Researcher: The target is inositol 2-dehydrogenase/D-chiro-inositol 3-dehydrogenase from Novipirellula artificiosorum, with this sequence: MGDQANAPANDKITLATIGNGKMMGGSHLPHFVNMPEIQVVAVCDVDTNRRDEAKRIVDQAYGNGDCETYVDYHDILARDDIDAVAIGTPGHWHV

The starting design is a 68-residue minibinder: QEWIEVTVEFGADKNGNSVVTLRDKNGNIIKREILPEPYKQGKITLYVPPRPEYILTLFEILKRYFQQ

Predicted complex (target, then binder):
């Protein structure tokens, strides 16, 4: 009985993130969760602090605890319910 | 499930206009548009299923992100 108030008639685009550094965690992820066309369902990071903070951002925005966490990004790519994966690697922010 | 890599890059052209560019994994431009509003410079890498209509729809959604 997953009844959502104000849910669109069409399904949202399900999104996962891999790599949750400053730009992804500080800007992109908060924006993604506020887009009505997007449902963030999973976050992946090898860093436990970044992974935990990313989950907190998603769950707080949605008012639940449903966001799944992963260390190994192959587990995200193996899900058949994810429509897009956004990559926020540290390489984009200078090594 | 099959995935392809695309990138969405927000930048400026030689005239200082804000532009957004969708590229494939080889760097070929799939779509490029001038944005009417100030932009946040950045690049988003995405893995998506190989569905052209879906890729373009996602591109339009992400463009809204920078019109904030």
């Amino acid at each position: 009985m997953g009844d959502q108030a104000n849910a669109p008639a069409n399904d949202k685009i399900t999104l996962a993130t891999i790599g949750n550094g400053k730009m992804m965690g500080g800007s992109h992820l908060p924006h993604f969760v506020n887009m009505p066309e997007i449902q963030v369902v999973a976050v992946c990071d090898v860093d436990t602090n970044r992974r935990d903070e990313a989950k907190r951002i998603v769950d707080q925005a949605y008012g639940n605890g449903d966001c799944e966490t992963y260390v190994d990004y192959h587990d995200i790519l193996a899900r058949d319910d994810i429509d897009a994966v956004a990559i926020g690697t540290p390489g984009h922010w200078h090594v | 499930q099959e995935w392809i890599e695309v990138t969405v890059e927000f930048g400026a052209d030689k005239n200082g206009n804000s532009v957004v560019t969708l590229r494939d994994k080889n760097g070929n431009i799939i779509k490029r548009e001038i944005l009417p509003e100030p932009y946040k410079q950045g690049k988003i890498t995405l893995y998506v299923p190989p569905r052209p209509e879906y890729i373009l729809t996602l591109f339009e959604i992400l463009k809204r992100y920078f019109q904030q």

Where does it sit?

Modeller: The binder's fourth strand pairs with the target strand running from Ala84 to Ile87. Its helix lies against target Ile13, Glu37 and Ile38, and the following loop reaches target Ser27, His28, His31 and Met35. Near the N-terminus, binder Trp3 rests on target Leu77, Ile82, Ala84 and Val85. All structures and outcomes here are computed, not measured.

Researcher: What does p.Gln1His/p.Leu62Val do, at the binder's N-terminus and in its helix?

Modeller: It ranks worse than the start. His1 leans on target Asp80 but lacks the hydrogen bond from Gln1 to the backbone of target Ile82. The shorter Val62 gives up a faint contact with target Phe32. Either loss could matter.

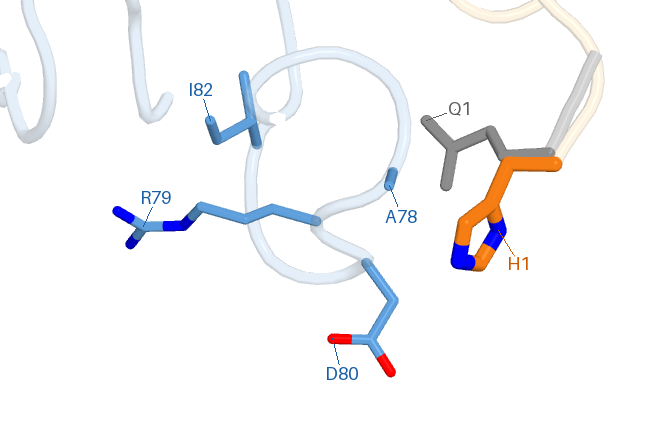
Replacement p.Gln1His near target Asp80 and Ile82, with the old side chain gray, the new one orange and target residues blue. Throughout, dashed lines are the polar contacts of just the one model drawn; some don't hold up in repeat predictions, and the text doesn't count them.

Researcher: And p.Gln1Lys/p.Tyr47Asn?

Modeller: This candidate comes out behind in the prediction. Lys1 hydrogen-bonds to the target backbone at Asp80 and Ile82. On the pairing strand, Asn47 keeps the backbone bond to target Val85 but loses the ring's packing against target Ile87, and binder Tyr65 lets go of target His28. A small polar amide probably covers isoleucine poorly.

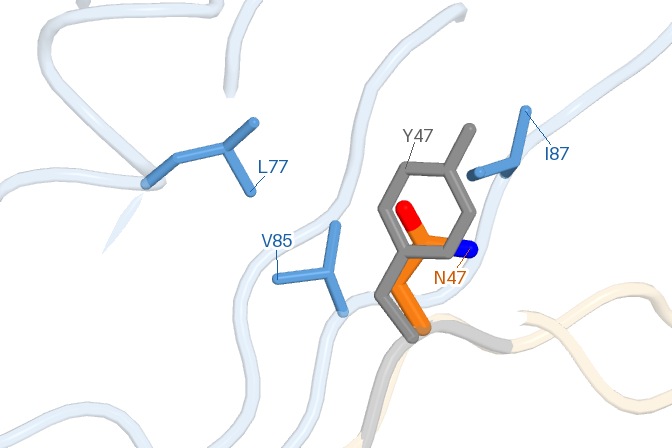
Replacement p.Tyr47Asn with target Leu77, Val85 and Ile87.

Researcher: How about p.Leu62Trp/p.Tyr65Thr, in the helix and the loop after it?

Modeller: The pair is predicted to be harmful. Trp62 reaches target Leu15, Phe32 and Ile38, while binder Ile44 gains target Phe32 and Ala86. However, Thr65 touches only target Met35, giving up the tyrosine's hydrogen bonds to Ser27 and His28 and its packing on His28 and His31. The added hydrophobic contact apparently does not compensate.

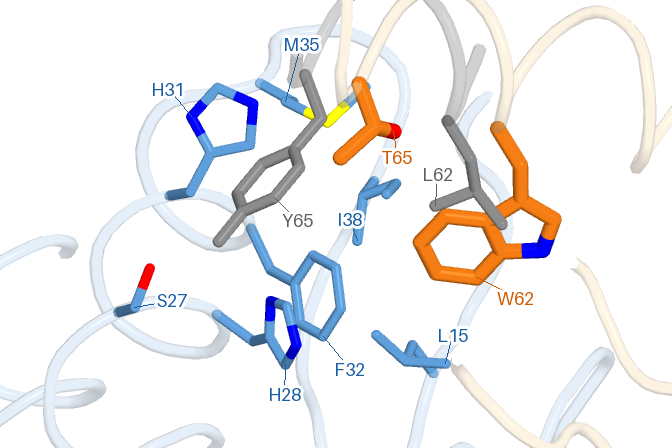
Replacements p.Leu62Trp/p.Tyr65Thr with target Leu15, His28, His31, Phe32, Met35 and Ile38.

Researcher: What happens with p.Gln1Ser/p.Tyr47Arg?

Modeller: It ranks far worse, and the binder cannot be placed reliably. Arginine would bring a charge beside hydrophobic target Val85 and Ile87, a plausible cause, although the serine's share is unknown.

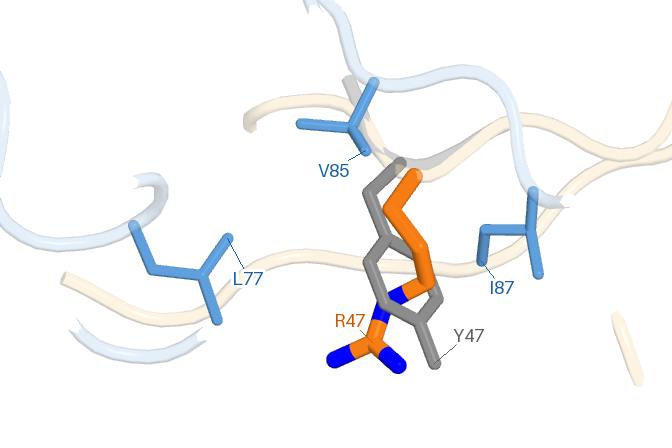
Replacement p.Tyr47Arg with target Leu77, Val85 and Ile87.

Researcher: How does p.Lys40Ser/p.Lys43Arg/p.Ile61Ala/p.Gln68Met fare?

Modeller: It comes out behind. Binder positions 40, 43 and 68 have little or no target contact before or after. In the helix, Ala61 retains target Glu37 but seems too short for Ile13 and Ile38, both of which isoleucine reaches. Binder Gln1, Trp3 and Tyr54 also lose hydrogen bonds to the target backbone, despite some new packing elsewhere.

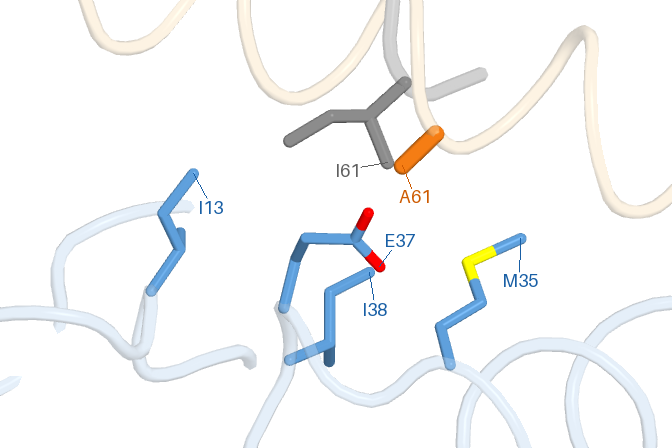
Replacement p.Ile61Ala with target Ile13, Glu37 and Ile38.

Researcher: And p.Thr45Pro/p.Ile61Val?

Modeller: That ranks better and becomes the best design so far. Pro45 preserves the packing and backbone bond with target Ile87, presumably through its carbonyl, since proline has no amide hydrogen. Val61 still reaches target Ile13, Glu37 and Ile38. Binder Tyr47 gains packing on target Val85, and binder Thr57 takes over from Tyr54 against target Ile13, while Tyr54 loses its bond to target Asp83. Proline may steady the strand, but neither replacement is isolated.

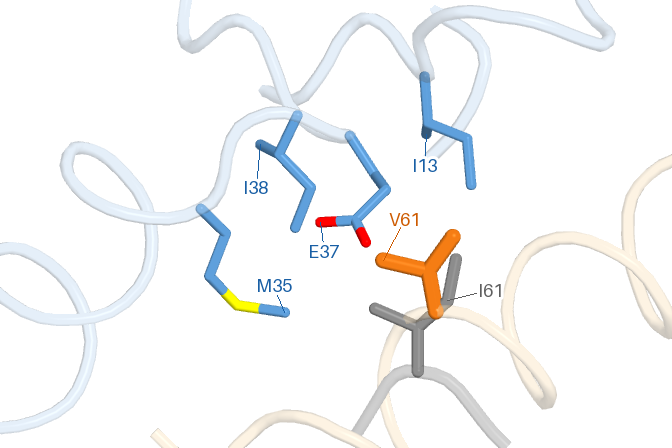
Replacement p.Ile61Val with target Ile13, Glu37 and Ile38.

Researcher: On that design, what about p.Gln1Phe/p.Val61Thr?

Modeller: The prediction puts it behind. Phe1 finds no lasting contact, so the bond to target Ile82 disappears. Thr61 has valine's shape and the same neighbours, but its hydroxyl may suit the target's two isoleucines less well than a methyl group.

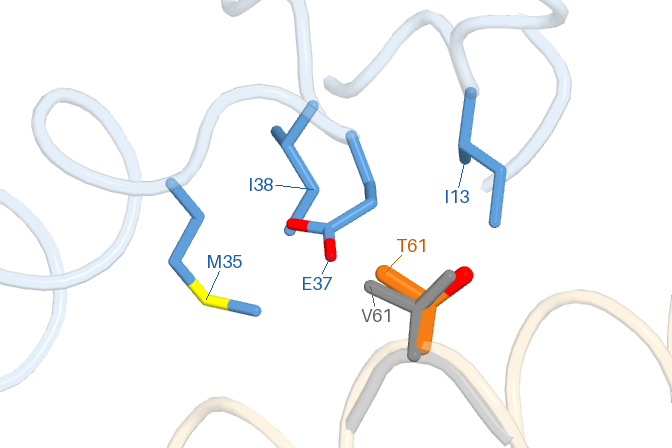
Replacement p.Val61Thr with target Ile13, Glu37 and Ile38.

Researcher: What comes of p.Leu46Met/p.Tyr47Leu, both on the pairing strand?

Modeller: Together they are predicted to be helpful, and both stay in the best design so far. Met46 touches target Val85 as well as Ala86. Leu47 keeps the backbone bond and the packing on target Val85 and Ile87, and adds Trp93. Binder Pro45 loses its packing on Ile87, while Ile44 and Tyr65 gain contacts with target His28 and His31, respectively. Flexible, nonpolar side chains seem to fit this hydrophobic strand well.

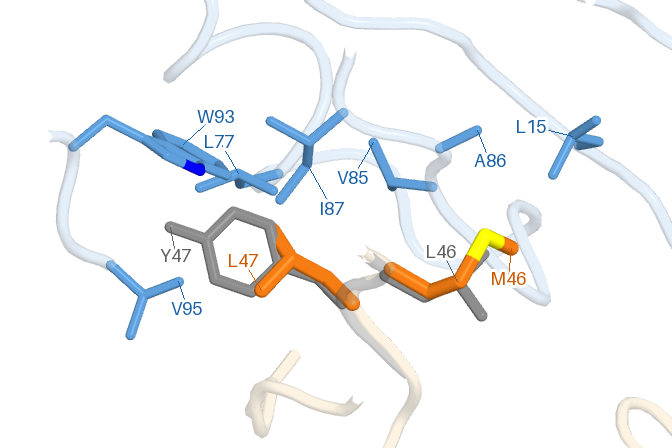
Replacements p.Leu46Met/p.Tyr47Leu with target Val85, Ala86, Ile87 and Trp93.

Researcher: Then p.Met46Gly/p.Val61Ile?

Modeller: This ranks far worse, with no dependable placement of the binder. Isoleucine at 61 is accommodated in the starting design, so glycine is the likelier cause. It removes the side chain covering target Val85 and Ala86 and may loosen the binder's strand.

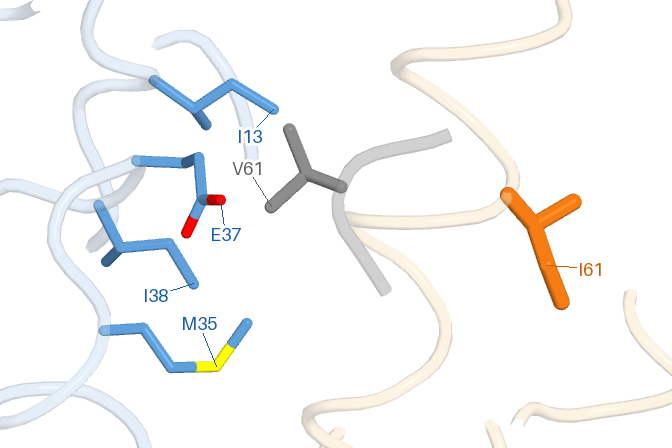
Replacement p.Val61Ile, laid onto the earlier design's pose, with target Ile13, Glu37 and Ile38.

Researcher: What about p.Pro45Met/p.Met46Ala/p.Arg64Ile/p.Tyr65Gln?

Modeller: The set comes out far behind. Met45 packs against target Ile87 and Trp93, but Ala46 only grazes the target strand. Ile64 trades the salt bridge with target Glu37 for contact with Met35, while Gln65 still hydrogen-bonds to target His28 and His31. Binder Leu58 and Val61 both leave target Ile13. Thinner hydrophobic packing and the missing charge pair may both contribute.

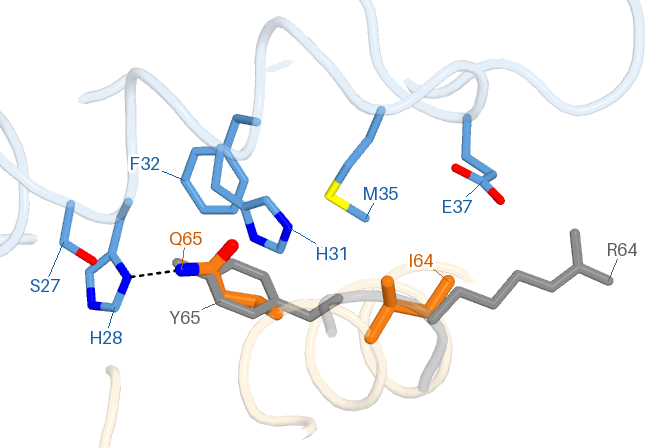
Replacements p.Arg64Ile/p.Tyr65Gln with target His28, His31, Phe32, Met35 and Glu37.

Researcher: And p.Trp3Glu/p.Glu5Tyr/p.Tyr54Arg/p.Gln68Tyr?

Modeller: It is predicted to be harmful. Glu3 hardly reaches target Leu77 and abandons the tryptophan's packing on Ile82, Ala84 and Val85, although Tyr5 takes over the bond to the Leu77 backbone. Binder Leu47 loses packing too. Binder Arg51 and Arg54 form salt bridges with target Asp83, and Tyr68 bonds to target Glu37, but these polar gains seem not to make up for the lost hydrophobic cover.

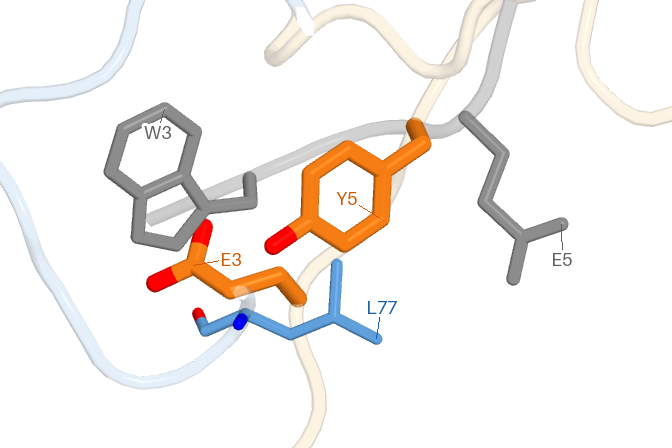
Replacements p.Trp3Glu/p.Glu5Tyr beside target Leu77, with the old binder laid onto the new pose.

Researcher: Where does p.Gln1Asn/p.Pro45Leu/p.Tyr54Phe/p.Tyr65Val land?

Modeller: It is predicted to be harmless, ranking about level, and is not carried forward. Asn1 bonds to the backbone of target Arg79, Leu45 packs against target Ile87, and Phe54 reaches target Ile13, Asp83 and Ala84. Val65 loses the tyrosine's hydrogen bonds but touches target His31, Phe32 and Met35, while binder Phe66 moves onto target His28. Gains and losses may cancel, and neither Pro45 nor Tyr65 looks indispensable.

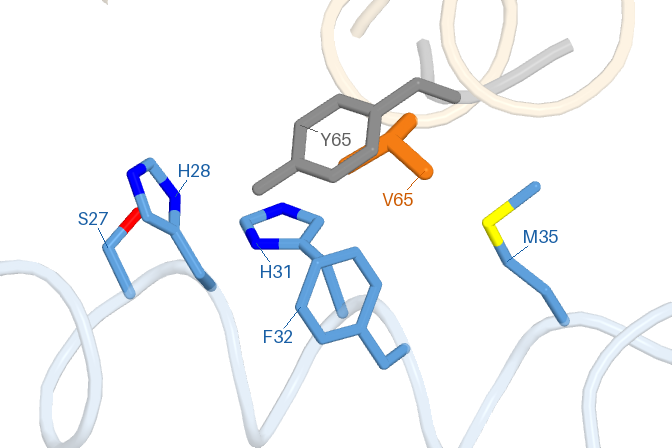
Replacement p.Tyr65Val with target His28, His31, Phe32 and Met35.

Researcher: What does p.Gln1Ser/p.Pro45Val/p.Met46Leu/p.Leu47Pro do?

Modeller: It ranks far worse and yields no trustworthy complex. Proline at 47 cannot donate a backbone hydrogen bond, so it may break the pairing with target Val85, unlike proline at 45 opposite Ile87. The other three replacements leave that explanation uncertain.

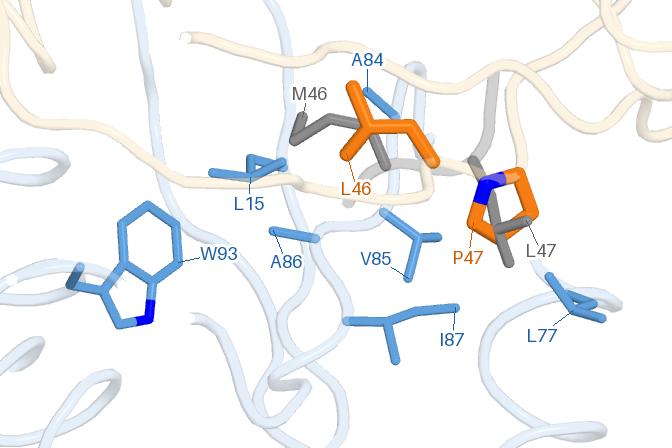
Replacements p.Met46Leu/p.Leu47Pro with target Val85, Ala86, Ile87 and Trp93.

Researcher: And p.Glu5Gln/p.Met46His?

Modeller: This candidate falls far behind in the prediction, and its position on the target is unresolved. Glu5, on the binder's first strand, only brushes target Trp93, His94 and Val95. The stronger suspect is His46, a rigid polar ring where methionine lies against target Val85 and Ala86.

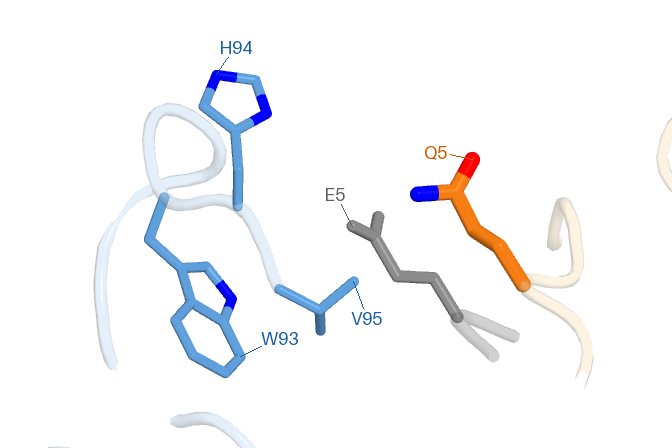
Replacement p.Glu5Gln, laid onto the earlier design's pose, with target Trp93, His94 and Val95.

Researcher: How about p.Leu58Lys/p.Val61Glu in the helix?

Modeller: They are predicted to be very harmful, and no convincing binding arrangement emerges. Leu58 and Val61 together cover target Ile13, Ile38 and Ala84. Burying charges there is probably costly, and Glu61 could also be repelled by target Glu37.

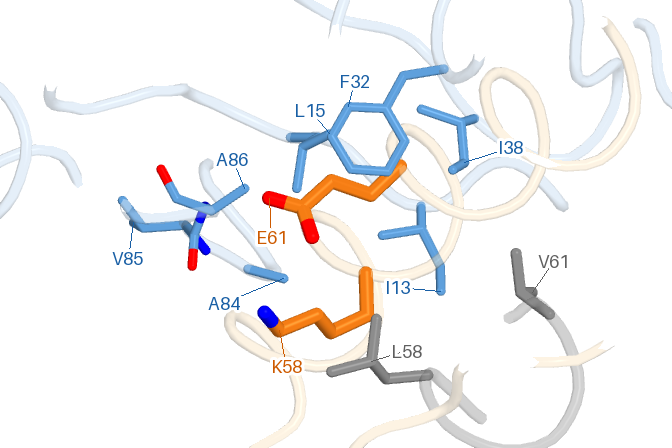
Replacements p.Leu58Lys/p.Val61Glu, laid onto the earlier design's pose, with target Ile13, Ile38 and Ala84.

Researcher: What is the effect of p.Ile44Val/p.Thr57Ser?

Modeller: It ranks worse. Each side chain loses one methyl group. On the strand, Val44 keeps target His28 but no longer reaches Phe32, and in the helix Ser57 scarcely meets target Ile13. Both suggest a looser fit, even though binder Arg64 adds packing on target Glu37.

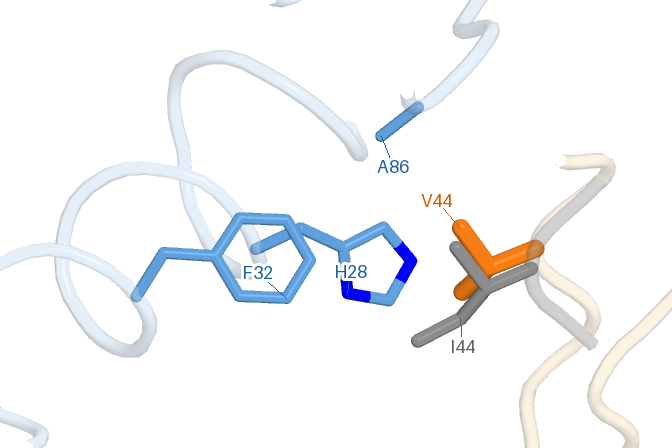
Replacement p.Ile44Val with target His28, Phe32 and Ala86.

Researcher: And p.Glu5Phe/p.Ile44Leu/p.Tyr54His/p.Arg64Lys?

Modeller: That comes out far behind, without a reliable docking position. Leucine changes the branching against target His28 and Phe32, and lysine could alter the salt bridge to target Glu37. Binder positions 5 and 54 have only faint contacts to lose. The contacts do not explain so large a drop.

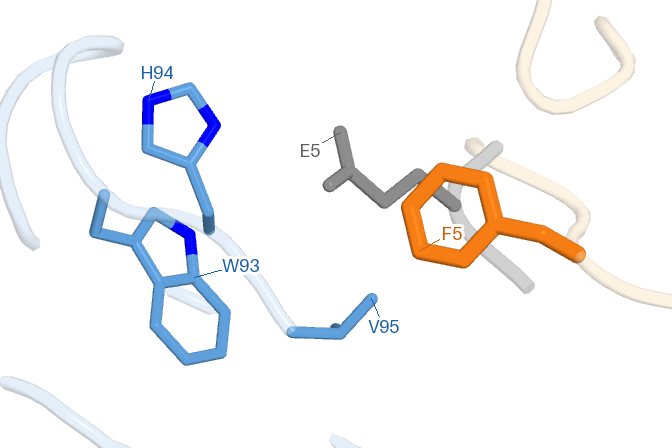
Replacement p.Glu5Phe, laid onto the earlier design's pose, with target Trp93, His94 and Val95.

Researcher: What about p.Arg51Asp/p.Tyr54Leu/p.Tyr65His/p.Phe66Pro?

Modeller: It comes out ahead, and all four are kept. Leu54 settles against target Asp83, which the tyrosine only skims. His65 retains the backbone bond to target His31 and exchanges His28 and Phe32 for packing on Met35 and a hydrogen bond to Glu37. Binder Leu62 now meets target Phe32 and Met35. Binder Leu47 gains target Leu77 but loses packing on Val85 and Trp93, and Thr57 leaves target Ile13. Asp51 has no stable contact and Pro66 only grazes target His31. The helix end may sit more snugly, though no single replacement can take the credit.

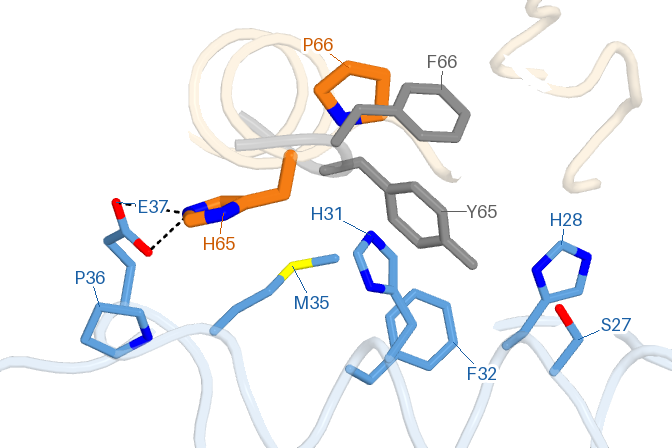
Replacements p.Tyr65His/p.Phe66Pro with target His28, His31, Phe32, Met35 and Glu37.

Researcher: Which design is the best overall?

Modeller: That last candidate, which ranks far better than the start and has a confidently predicted interface. It carries p.Thr45Pro/p.Leu46Met/p.Tyr47Leu/p.Arg51Asp/p.Tyr54Leu/p.Ile61Val/p.Tyr65His/p.Phe66Pro.

Its sequence is: QEWIEVTVEFGADKNGNSVVTLRDKNGNIIKREILPEPYKQGKIPMLVPPDPELILTLFEVLKRHPQQ

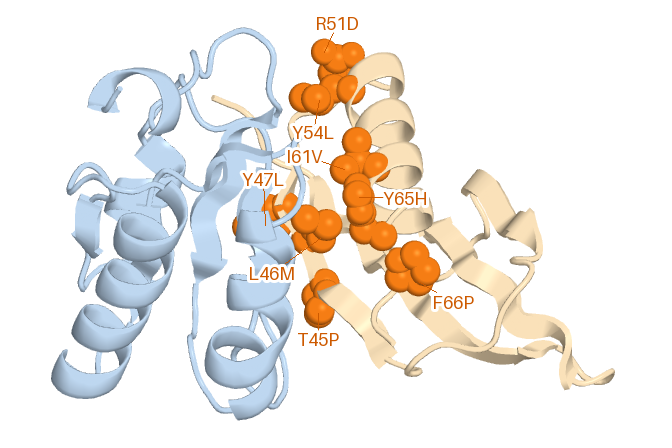
The whole final complex, with the target pale blue, the binder pale orange and side chains that differ from the start as orange spheres.

Researcher: So what does this target want from a binder?

Modeller: The predictions favor a paired strand surrounded by hydrophobic packing. Binder positions 45 and 47 make the backbone bonds to target Ile87 and Val85. Proline fits at 45, with methionine at 46 and leucine at 47 covering the nonpolar surface. Binder Ile44 reaches target His28 and Phe32, Val48 rests on target Ala84, and Trp3 supplies a large ring against target Leu77, Ile82 and Val85.

Along the binder helix, they favor medium-sized nonpolar side chains: Leu54 by target Asp83, Leu58 on Ile13, Val61 on Ile38, and Leu62 on Phe32 and Met35. Polar groups suit the rim, where binder Arg64 and His65 engage target Glu37, and binder Gln67 hydrogen-bonds to target Ser27 and His28.

The predictions disfavor candidates with charges at binder positions 3, 47, 58 or 61, with glycine, alanine or histidine at 46, with asparagine or proline at 47, or with trimmed side chains at 44 and 57. Because every candidate combines several replacements, these preferences are inferences about single positions.